# Fitting a nanobody around an exposed tryptophan

A tryptophan juts from a helix of a bacterial nucleotidyltransferase domain-containing protein, with acidic side chains and a phenylalanine for neighbors. That oily, negatively charged patch is the site for our 126-residue nanobody. Nothing here is measured: every structure and every outcome is a computed prediction.

Target sequence: MAKKAGQARMAGISAADRQIARELRRRLAQGVKIEDFRVFGSRVRGEATPESDLDVYLVVTELTPALRRWIDEVAWEVGFDGDLVISTLVTTRRGLEKGPFGAQPVVQTIEREGIPL

Starting nanobody: QVQLVESGGGLVQAGGSLRLSCAASGRTSSLFVMGWFRQAPGKEREIVGAIMWISGRTYYADSVRGRVTISRDYAQNTVYLQMNSLKPEDTAVYYCAAVDRERYTASGSRRSFDYWGQGTQVTVSS

Predicted starting complex, target first:
Amino acid sequence: MAKKAGQARMAGISAADRQIARELRRRLAQGVKIEDFRVFGSRVRGEATPESDLDVYLVVTELTPALRRWIDEVAWEVGFDGDLVISTLVTTRRGLEKGPFGAQPVVQTIEREGIPL
Amino acid sequence: QVQLVESGGGLVQAGGSLRLSCAASGRTSSLFVMGWFRQAPGKEREIVGAIMWISGRTYYADSVRGRVTISRDYAQNTVYLQMNSLKPEDTAVYYCAAVDRERYTASGSRRSFDYWGQGTQVTVSS
Repeated sequence: MAKKAGQARMAGISAADRQIARELRRRLAQGVKIEDFRVFGSRVRGEATPESDLDVYLVVTELTPALRRWIDEVAWEVGFDGDLVISTLVTTRRGLEKGPFGAQPVVQTIEREGIPL
Repeated sequence: QVQLVESGGGLVQAGGSLRLSCAASGRTSSLFVMGWFRQAPGKEREIVGAIMWISGRTYYADSVRGRVTISRDYAQNTVYLQMNSLKPEDTAVYYCAAVDRERYTASGSRRSFDYWGQGTQVTVSS
């Protein structure tokens, strides 16, 4: 039987990883308006090693090439301070609704398994 | 491939100043963080500081805080390390290093810099 189907997204992240992810969200909120912020990937699935990335899904209201680079710099800073690599998958509401981004299987997986923070 | 070349090292008296340069060449379009490290004889390599390209935020190690400034020239893909009030303990080989955005975002580079220069010697005499 599926023994945590409704809770799989919440069971896979350590308190330390959650704290790092919340710090990232806090810093990013200073420069972009965040519409959805989730952790996903191997750390959520229970497949991670200590060296695995912390995978973050981010939907923002507005995204330019300069903002995309700034997001990467903030993620690098937070990851450097937290002794891990943070990888970001970033889009807008429009990108989800109109472009090929929203059709990707990884987005469906994130919506099912990602841990909102 | 990216190459980093340091220059500006040399012999300087204690209390003096020195400016190091690091020029990046090759496939530089994905570089987004550059940093300076140093290694004294018999010691572990240590960070001196780093600069984030877009935000402009700098980080400095406590041992050099207040005595160094990192700056950049976007047009020439060059980072500088201005060092003032130099002390004999600043004697080391100084290395430029860079983080590649594509390696960082694509494969999960760990907590390391992707490219390194060959180093330039700084010697501070008493």

Numbering runs sequentially along each chain, without any antibody scheme. The tryptophan is the target's Trp76, and the binder starts with Phe32, Val33, Met52, Tyr104 and Phe113 gathered around it.

A script picks the swaps, and each variant is built from the best design so far, called the parent. Swapped residues always belong to the binder, and the residues they touch belong to the target.

## M52F, V99E and S107G

Met52 in CDR2 lies against Glu73, Trp76 and Glu77. In CDR3, Val99 grazes Trp76 and Ser107 makes no lasting contact.

The binder with these swaps is predicted to outbind the starting design by a wide margin, and becomes the parent. Phe52 keeps methionine's partners, while Glu99 and the Gly107 backbone hydrogen-bond to Trp76. The nanobody repositions, bringing its Tyr59 against Trp76 and Glu77. Enclosing the tryptophan more fully probably helps, though no single swap can claim the credit.

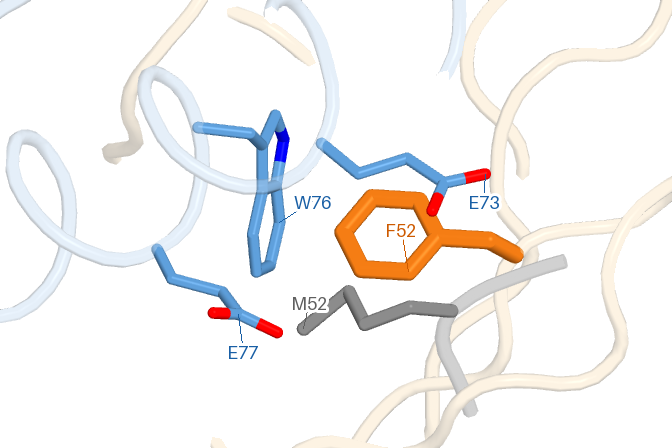
M52F beside the target's Glu73, Trp76 and Glu77, with the old side chain gray, the new one orange and target residues blue. The close-ups each come from a single predicted structure, whose polar contacts are dashed; the discussion ignores those that don't recur across predictions.

## F32L and S112T

Phe32 in CDR1 rests on Asp72, Glu73 and Trp76, while Ser112 in CDR3 only brushes Trp76.

Benchmarked against the parent, this variant ranks far lower for predicted binding. It has no reliable modelled placement, so there are no new contacts to read. Losing the broad ring at 32 is the likelier cause, given how little Ser112 touches.

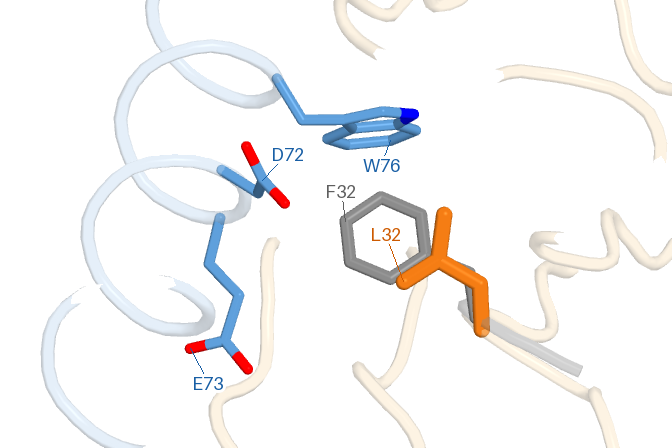
F32L overlaid on the parent's pose, near the target's Asp72, Glu73 and Trp76.

## F32Y, Y104T and G107S

Phe32 again starts against Asp72, Glu73 and Trp76. In CDR3, Tyr104 leans on Asp72 and Gly107 bonds to Trp76 through its backbone.

The swaps make predicted binding little different, so the parent stays. Tyr32 only skims its partners, and Thr104 and Ser107 disengage. As the binder resettles, its Arg57 loses the salt bridge to Glu73 and its Arg111 meets Phe80, which may partly compensate.

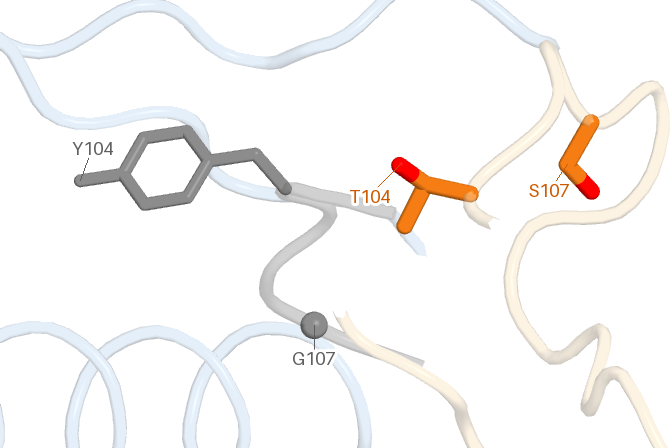
G107S and Y104T, with the parent overlaid on the new pose and no target residue close enough to draw.

## T105N, S109I and S112N

All three sit in CDR3. Thr105 contacts Val85, Ser109 lightly touches Phe80 and Asp83, and Ser112 brushes Trp76.

Predicted affinity is roughly maintained, and the parent stands. None of the new residues holds on to the target, suggesting that the old contacts contribute little.

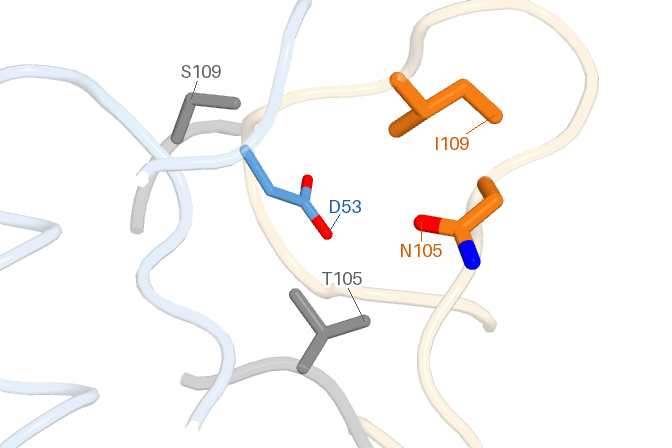
S109I and T105N near the target's Asp53, with the parent overlaid on the new pose.

## F32Y and R57K

The swap at Phe32, next to Trp76, now comes with one in CDR2. There Arg57 lies along Trp70 and Glu73 and forms salt bridges with Glu73 and Glu77.

Modelled engagement of the target wanes sharply. Tyr32 again makes only glancing contact, and Lys57 keeps just the Glu77 bridge. Since F32Y has appeared in a neutral variant, suspicion falls on R57K. Lysine retains the charge but lacks the flat guanidinium group that can both pack and reach neighboring carboxylates.

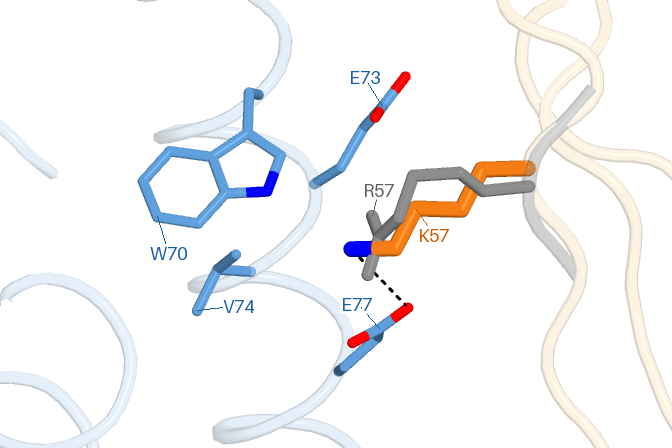
R57K among the target's Trp70, Glu73, Val74 and Glu77.

## F32H, R101Q and S109Y

Phe32 covers Asp72, Glu73 and Trp76. In CDR3, Arg101 grazes Arg69 and Asp72, and Ser109 grazes Phe80 and Asp83.

This binder is predicted to underperform the parent. His32 and Gln101 make no stable contact, and the binder moves, breaking the bridge from its Arg57 to Glu73. Tyr109 does reach Trp76, but apparently cannot offset the losses.

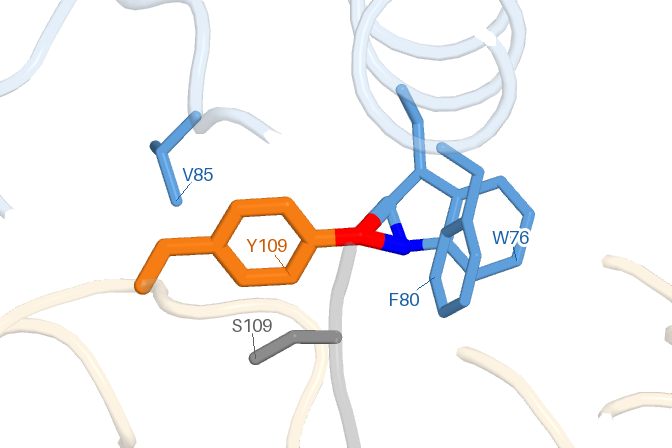
S109Y near the target's Trp76, Phe80 and Val85, with the parent overlaid on the new pose.

## F32W, R57I and G107I

These swaps replace Phe32 beside Trp76, Arg57 with its bridges to Glu73 and Glu77, and Gly107 with its backbone bond to Trp76.

Against the parent, the variant ranks far lower for computed binding. Trp32 still meets Asp72 and Trp76, but Ile57 merely skims the glutamates, Ile107 loses contact, and the binder's Tyr104 leaves Asp72. Putting an uncharged, oily residue beside the glutamates is a plausible source of the drop.

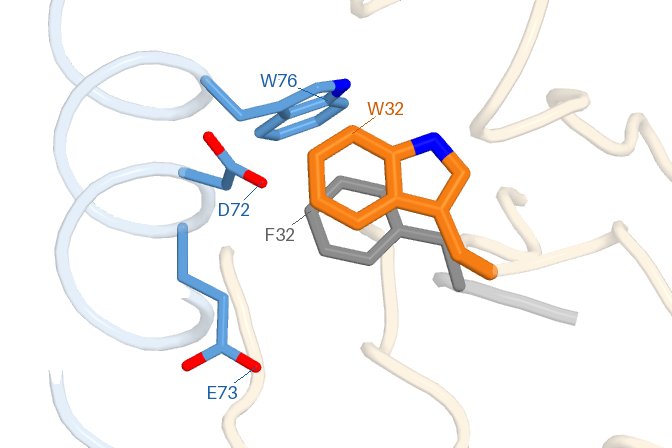
F32W beside the target's Asp72, Glu73 and Trp76.

## T105G and A106S

In CDR3, Thr105 contacts Val85. Ala106 nestles against Ala75 and Ile86, and forms a backbone-to-backbone hydrogen bond with Ile86.

These swaps make predicted binding stronger, and the variant becomes the parent. Gly105 loses contact, Ser106 touches the target only lightly, and the binder's Tyr104 leaves Asp72. The gains lie further along the loop, where Gly107 now pairs backbones with Ile86, and Gly108 with Trp76 and Phe80. Added flexibility may let this stretch settle between the target's helix and strand.

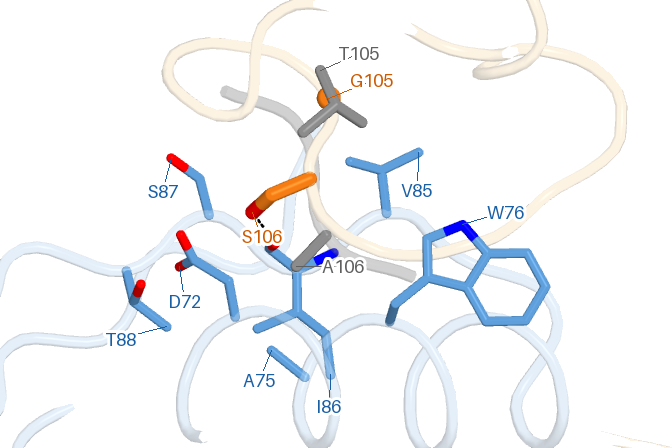
A106S and T105G near the target's Asp72, Ala75, Trp76, Val85, Ile86 and Ser87.

## M34I and S112T

Met34 in CDR1 has no regular partner on the target, and Ser112 brushes Trp76.

Predicted affinity holds about level, so the parent stays. Neither new residue engages, and the binder's Gly108 gives up its bond to Phe80 at no evident cost. The tolerance of S112T here points further toward F32L as the cause of their earlier joint drop.

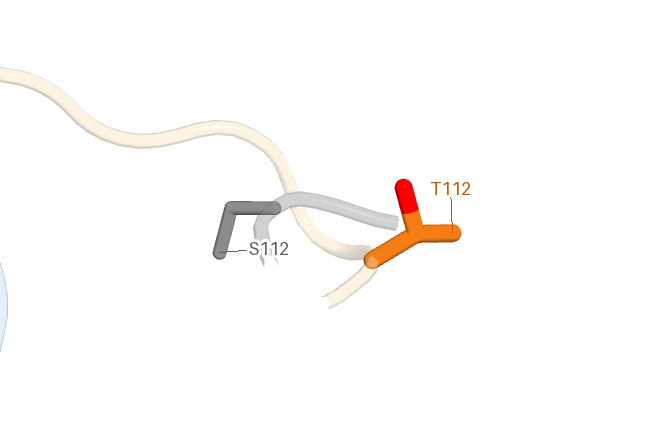
S112T, with the parent overlaid on the new pose and no target residue near enough to show.

## R103E, G108D and S112N

Within CDR3, Arg103 stays clear of the target, Gly108 bonds to the backbones of Trp76 and Phe80, and Ser112 brushes Trp76.

Modelled engagement wanes. Glu103 remains free, Asn112 finds Phe80, and Asp108 trades the backbone bonds for faint contact with Asp53, Val85 and Ser87. In the altered pose, the binder's Ala50 leaves Trp76 and its Gly107 releases Ile86. A side chain at 108 may crowd the loop, and extra negative charge probably suits this acidic surface poorly.

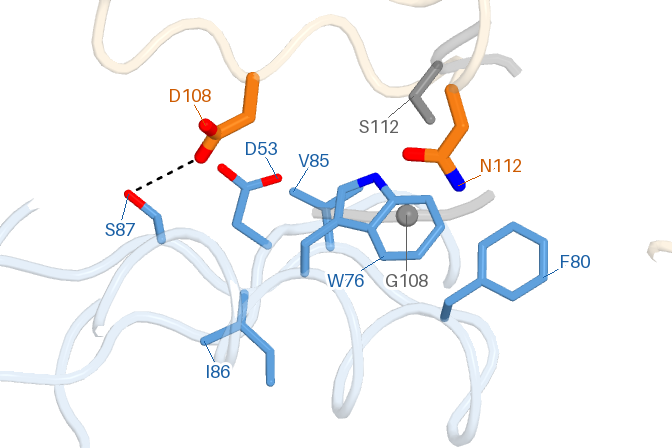
G108D and S112N near the target's Asp53, Trp76, Phe80, Val85, Ile86 and Ser87, with the parent overlaid on the new pose.

## L31I, M34I and E102S

Leu31 and Met34 in CDR1 sit away from the target, and Glu102 in CDR3 just reaches Asp72.

The binder with these swaps is predicted to roughly match the parent, which stays. None of the replacements makes lasting contact. The bonds from the binder's Gly107 to Ile86 and Gly108 to Trp76 disappear, so neither seems essential.

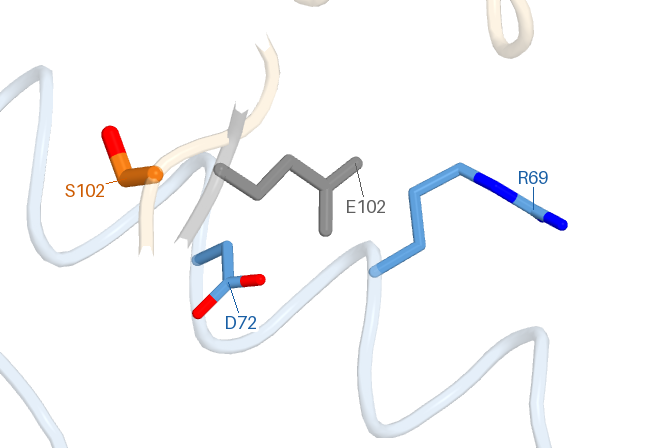
E102S near the target's Arg69 and Asp72.

## S55N and S109I

Ser55 in CDR2 hydrogen-bonds to Glu73, while Ser109 skims Phe80 and Val85.

The variant ranks far below the parent for predicted binding, and no dependable pose emerges. S109I was tolerated on an earlier parent, which suggests that asparagine fits poorly where serine's short hydroxyl meets Glu73. CDR3 has changed since then, however, so Ile109 is not cleared.

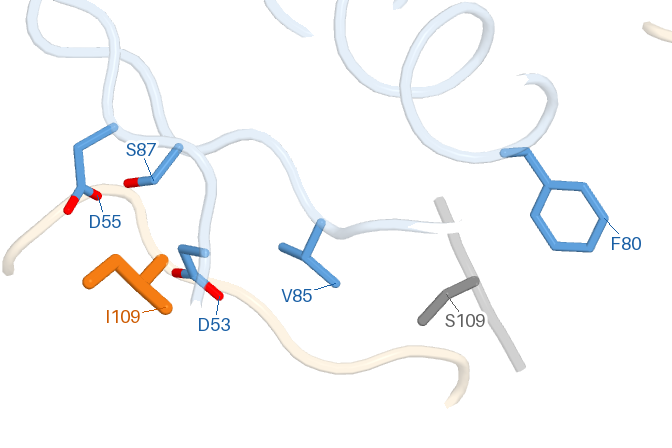
S109I overlaid on the parent's pose, near the target's Asp53, Asp55, Phe80, Val85 and Ser87.

## I54F and S55A

In CDR2, Ile54 rests against Arg69, next to Ser55 and its bond to Glu73.

The pair makes predicted binding much weaker. Phe54 still meets Arg69, but Ala55 has no hydroxyl to offer Glu73 and only grazes it. That missing bond is the simplest explanation, though the bulkier ring may contribute.

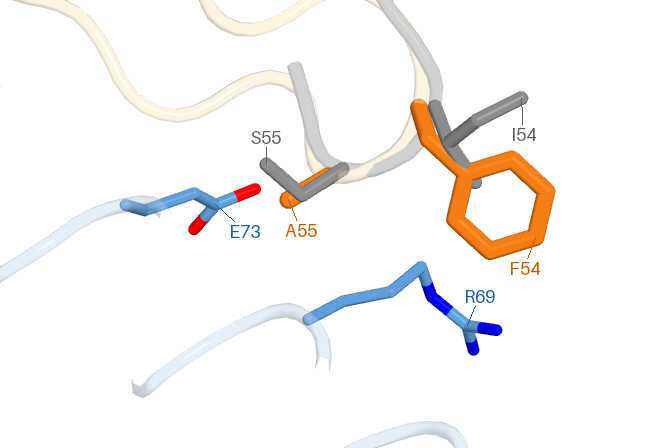
I54F and S55A beside the target's Arg69 and Glu73.

## I54Y, Y59K and R111T

Ile54 contacts Arg69. Tyr59, also in CDR2, spans Trp76, Glu77 and Phe80 and hydrogen-bonds to Asp81. Arg111 in CDR3 brushes Glu51 and Val85.

Predicted affinity worsens. Tyr54 stays with Arg69 and Thr111 disengages. Lys59 keeps Phe80 and forms a salt bridge with Asp81, but leaves Trp76 and Glu77. The binder also loses the contacts of Phe37 with Phe80, Gly107 with Ile86, and Arg57's packing against Glu73. A new charge pair seems a poor trade for tyrosine's broad coverage.

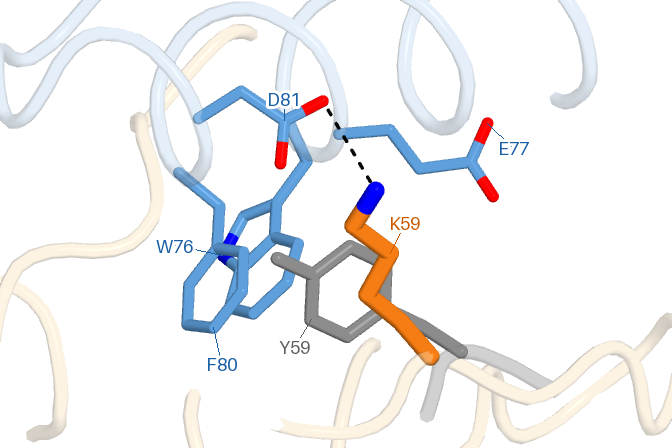
Y59K among the target's Trp76, Glu77, Phe80 and Asp81.

## L31I, E102S and S112T

Leu31 is out of contact, Glu102 grazes Asp72, and Ser112 grazes Trp76.

Modelled engagement persists essentially unchanged, and the parent is kept. Ile31 and Ser102 stay free, Thr112 skims Trp76 and Val85, and the binder's Gly108 loses its Trp76 bond. These positions again look peripheral.

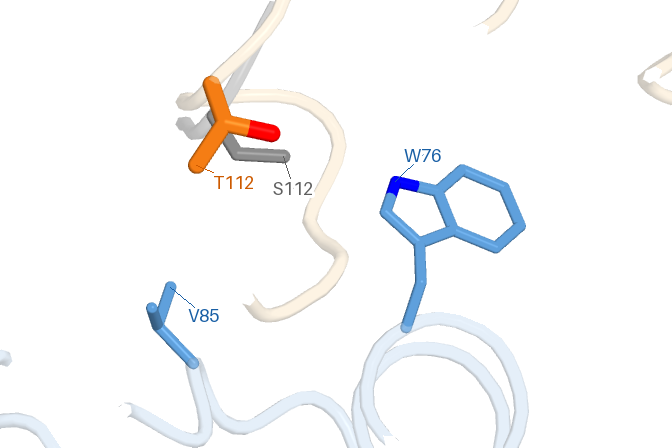
S112T near the target's Trp76 and Val85.

## F52W, Y59N and S106R

Phe52 covers Glu73, Trp76 and Glu77, and Tyr59 extends that cover to Phe80 and Asp81. Ser106 lightly touches Asp72, Trp76 and the stretch from Val85 to Ser87.

This binder is predicted to underperform the parent badly, and cannot be placed with any certainty. Extra bulk at 52 or 106, or the lost ring at 59, could each be responsible.

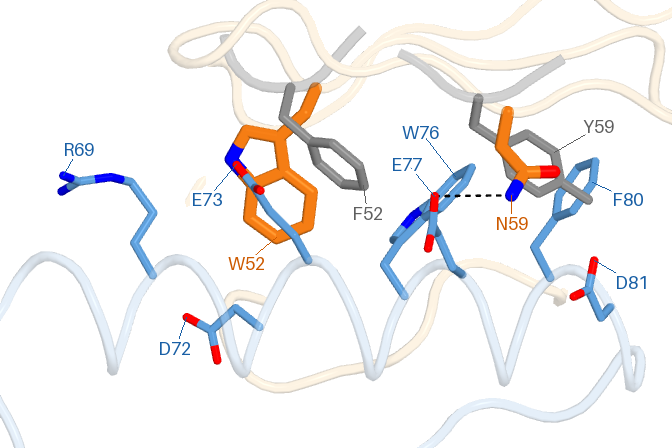
F52W and Y59N overlaid on the target's site, including Glu73, Trp76, Glu77, Phe80 and Asp81.

## F52S and S109Q

Phe52 lies across Glu73, Trp76 and Glu77, while Ser109 skims Phe80 and Val85.

Compared with the parent, the variant ranks far lower for predicted binding and yields no trustworthy pose. Serine at 52 would probably leave a gap beside Trp76, although Gln109's share is unknown.

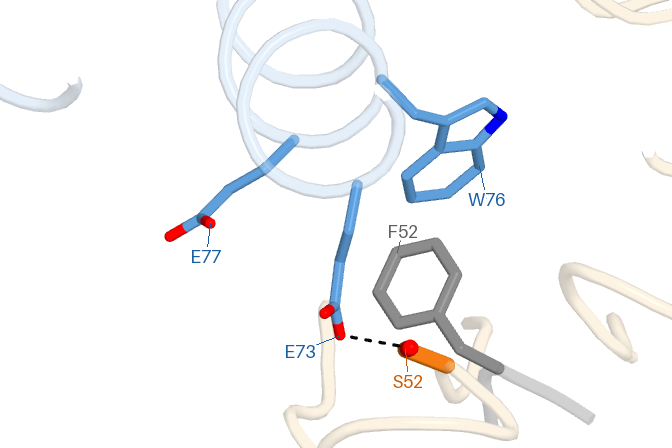
F52S beside the target's Glu73, Trp76 and Glu77.

## F32I, V33W and A50I

Phe32 and Val33 in CDR1 and Ala50 in CDR2 all press against Trp76, with Phe32 also reaching Asp72 and Glu73.

The swaps make predicted binding far weaker, leaving no well-defined complex. All the replacements are hydrophobic, so shape is the likely problem: larger residues at 33 and 50 may fill the space Trp76 needs.

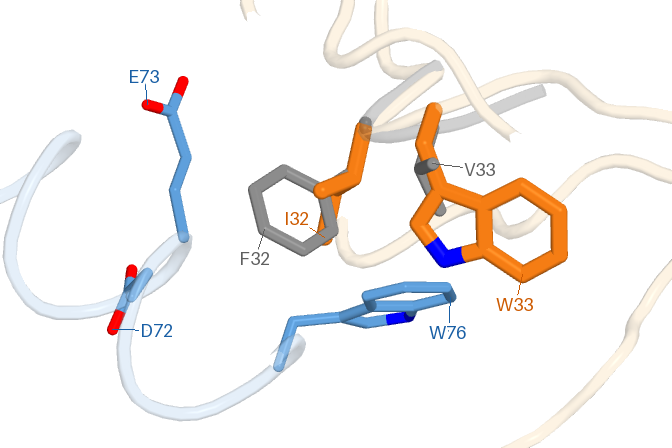
F32I and V33W overlaid on the parent's pose, near the target's Asp72, Glu73 and Trp76.

## What this target wants

The best design carries M52F, V99E, T105G, A106S and S107G. It is predicted to bind far better than the start, with moderate confidence in the modelled interface.

Final nanobody: QVQLVESGGGLVQAGGSLRLSCAASGRTSSLFVMGWFRQAPGKEREIVGAIFWISGRTYYADSVRGRVTISRDYAQNTVYLQMNSLKPEDTAVYYCAAEDRERYGSGGSRRSFDYWGQGTQVTVSS

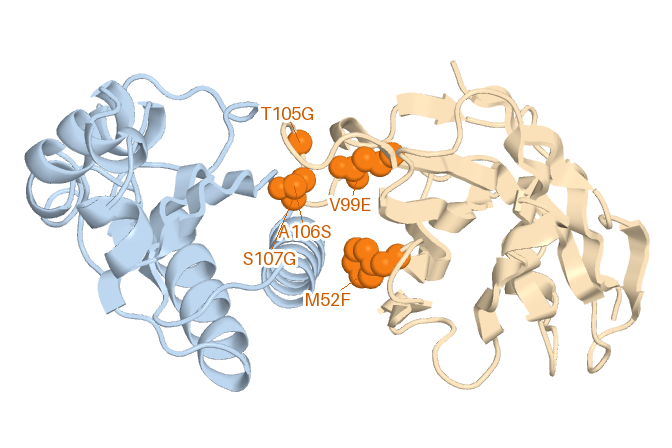
The whole final complex, with the target pale blue, the binder pale orange and side chains that differ from the start as orange spheres.

The predictions favor a fitted pocket around the target's Trp76. The binder builds it from rings at Phe32, Phe52, Tyr59 and Phe113, small side chains at Val33 and Ala50, and a hydrogen bond from Glu99. Framework residues Phe37 and Ile47 cover the target's Phe80.

For the helix's acidic residues, they favor the binder's Ser55 bonding to Glu73, Arg57 bridging Glu73 and Glu77, and Tyr59 bonding to Asp81, with Ile54 against the target's Arg69. In CDR3, small residues from 105 to 108 appear to let the backbone approach the target, although individual bonds there come and go. Binder positions 31, 34, 102 and 112 tolerate the modest changes tried.

Because the swaps come in groups, the warnings are inferences. The predictions argue against crowding the tryptophan pocket, removing its rings, replacing Ser55 or Arg57 even with similar residues, and putting an acid at binder position 108.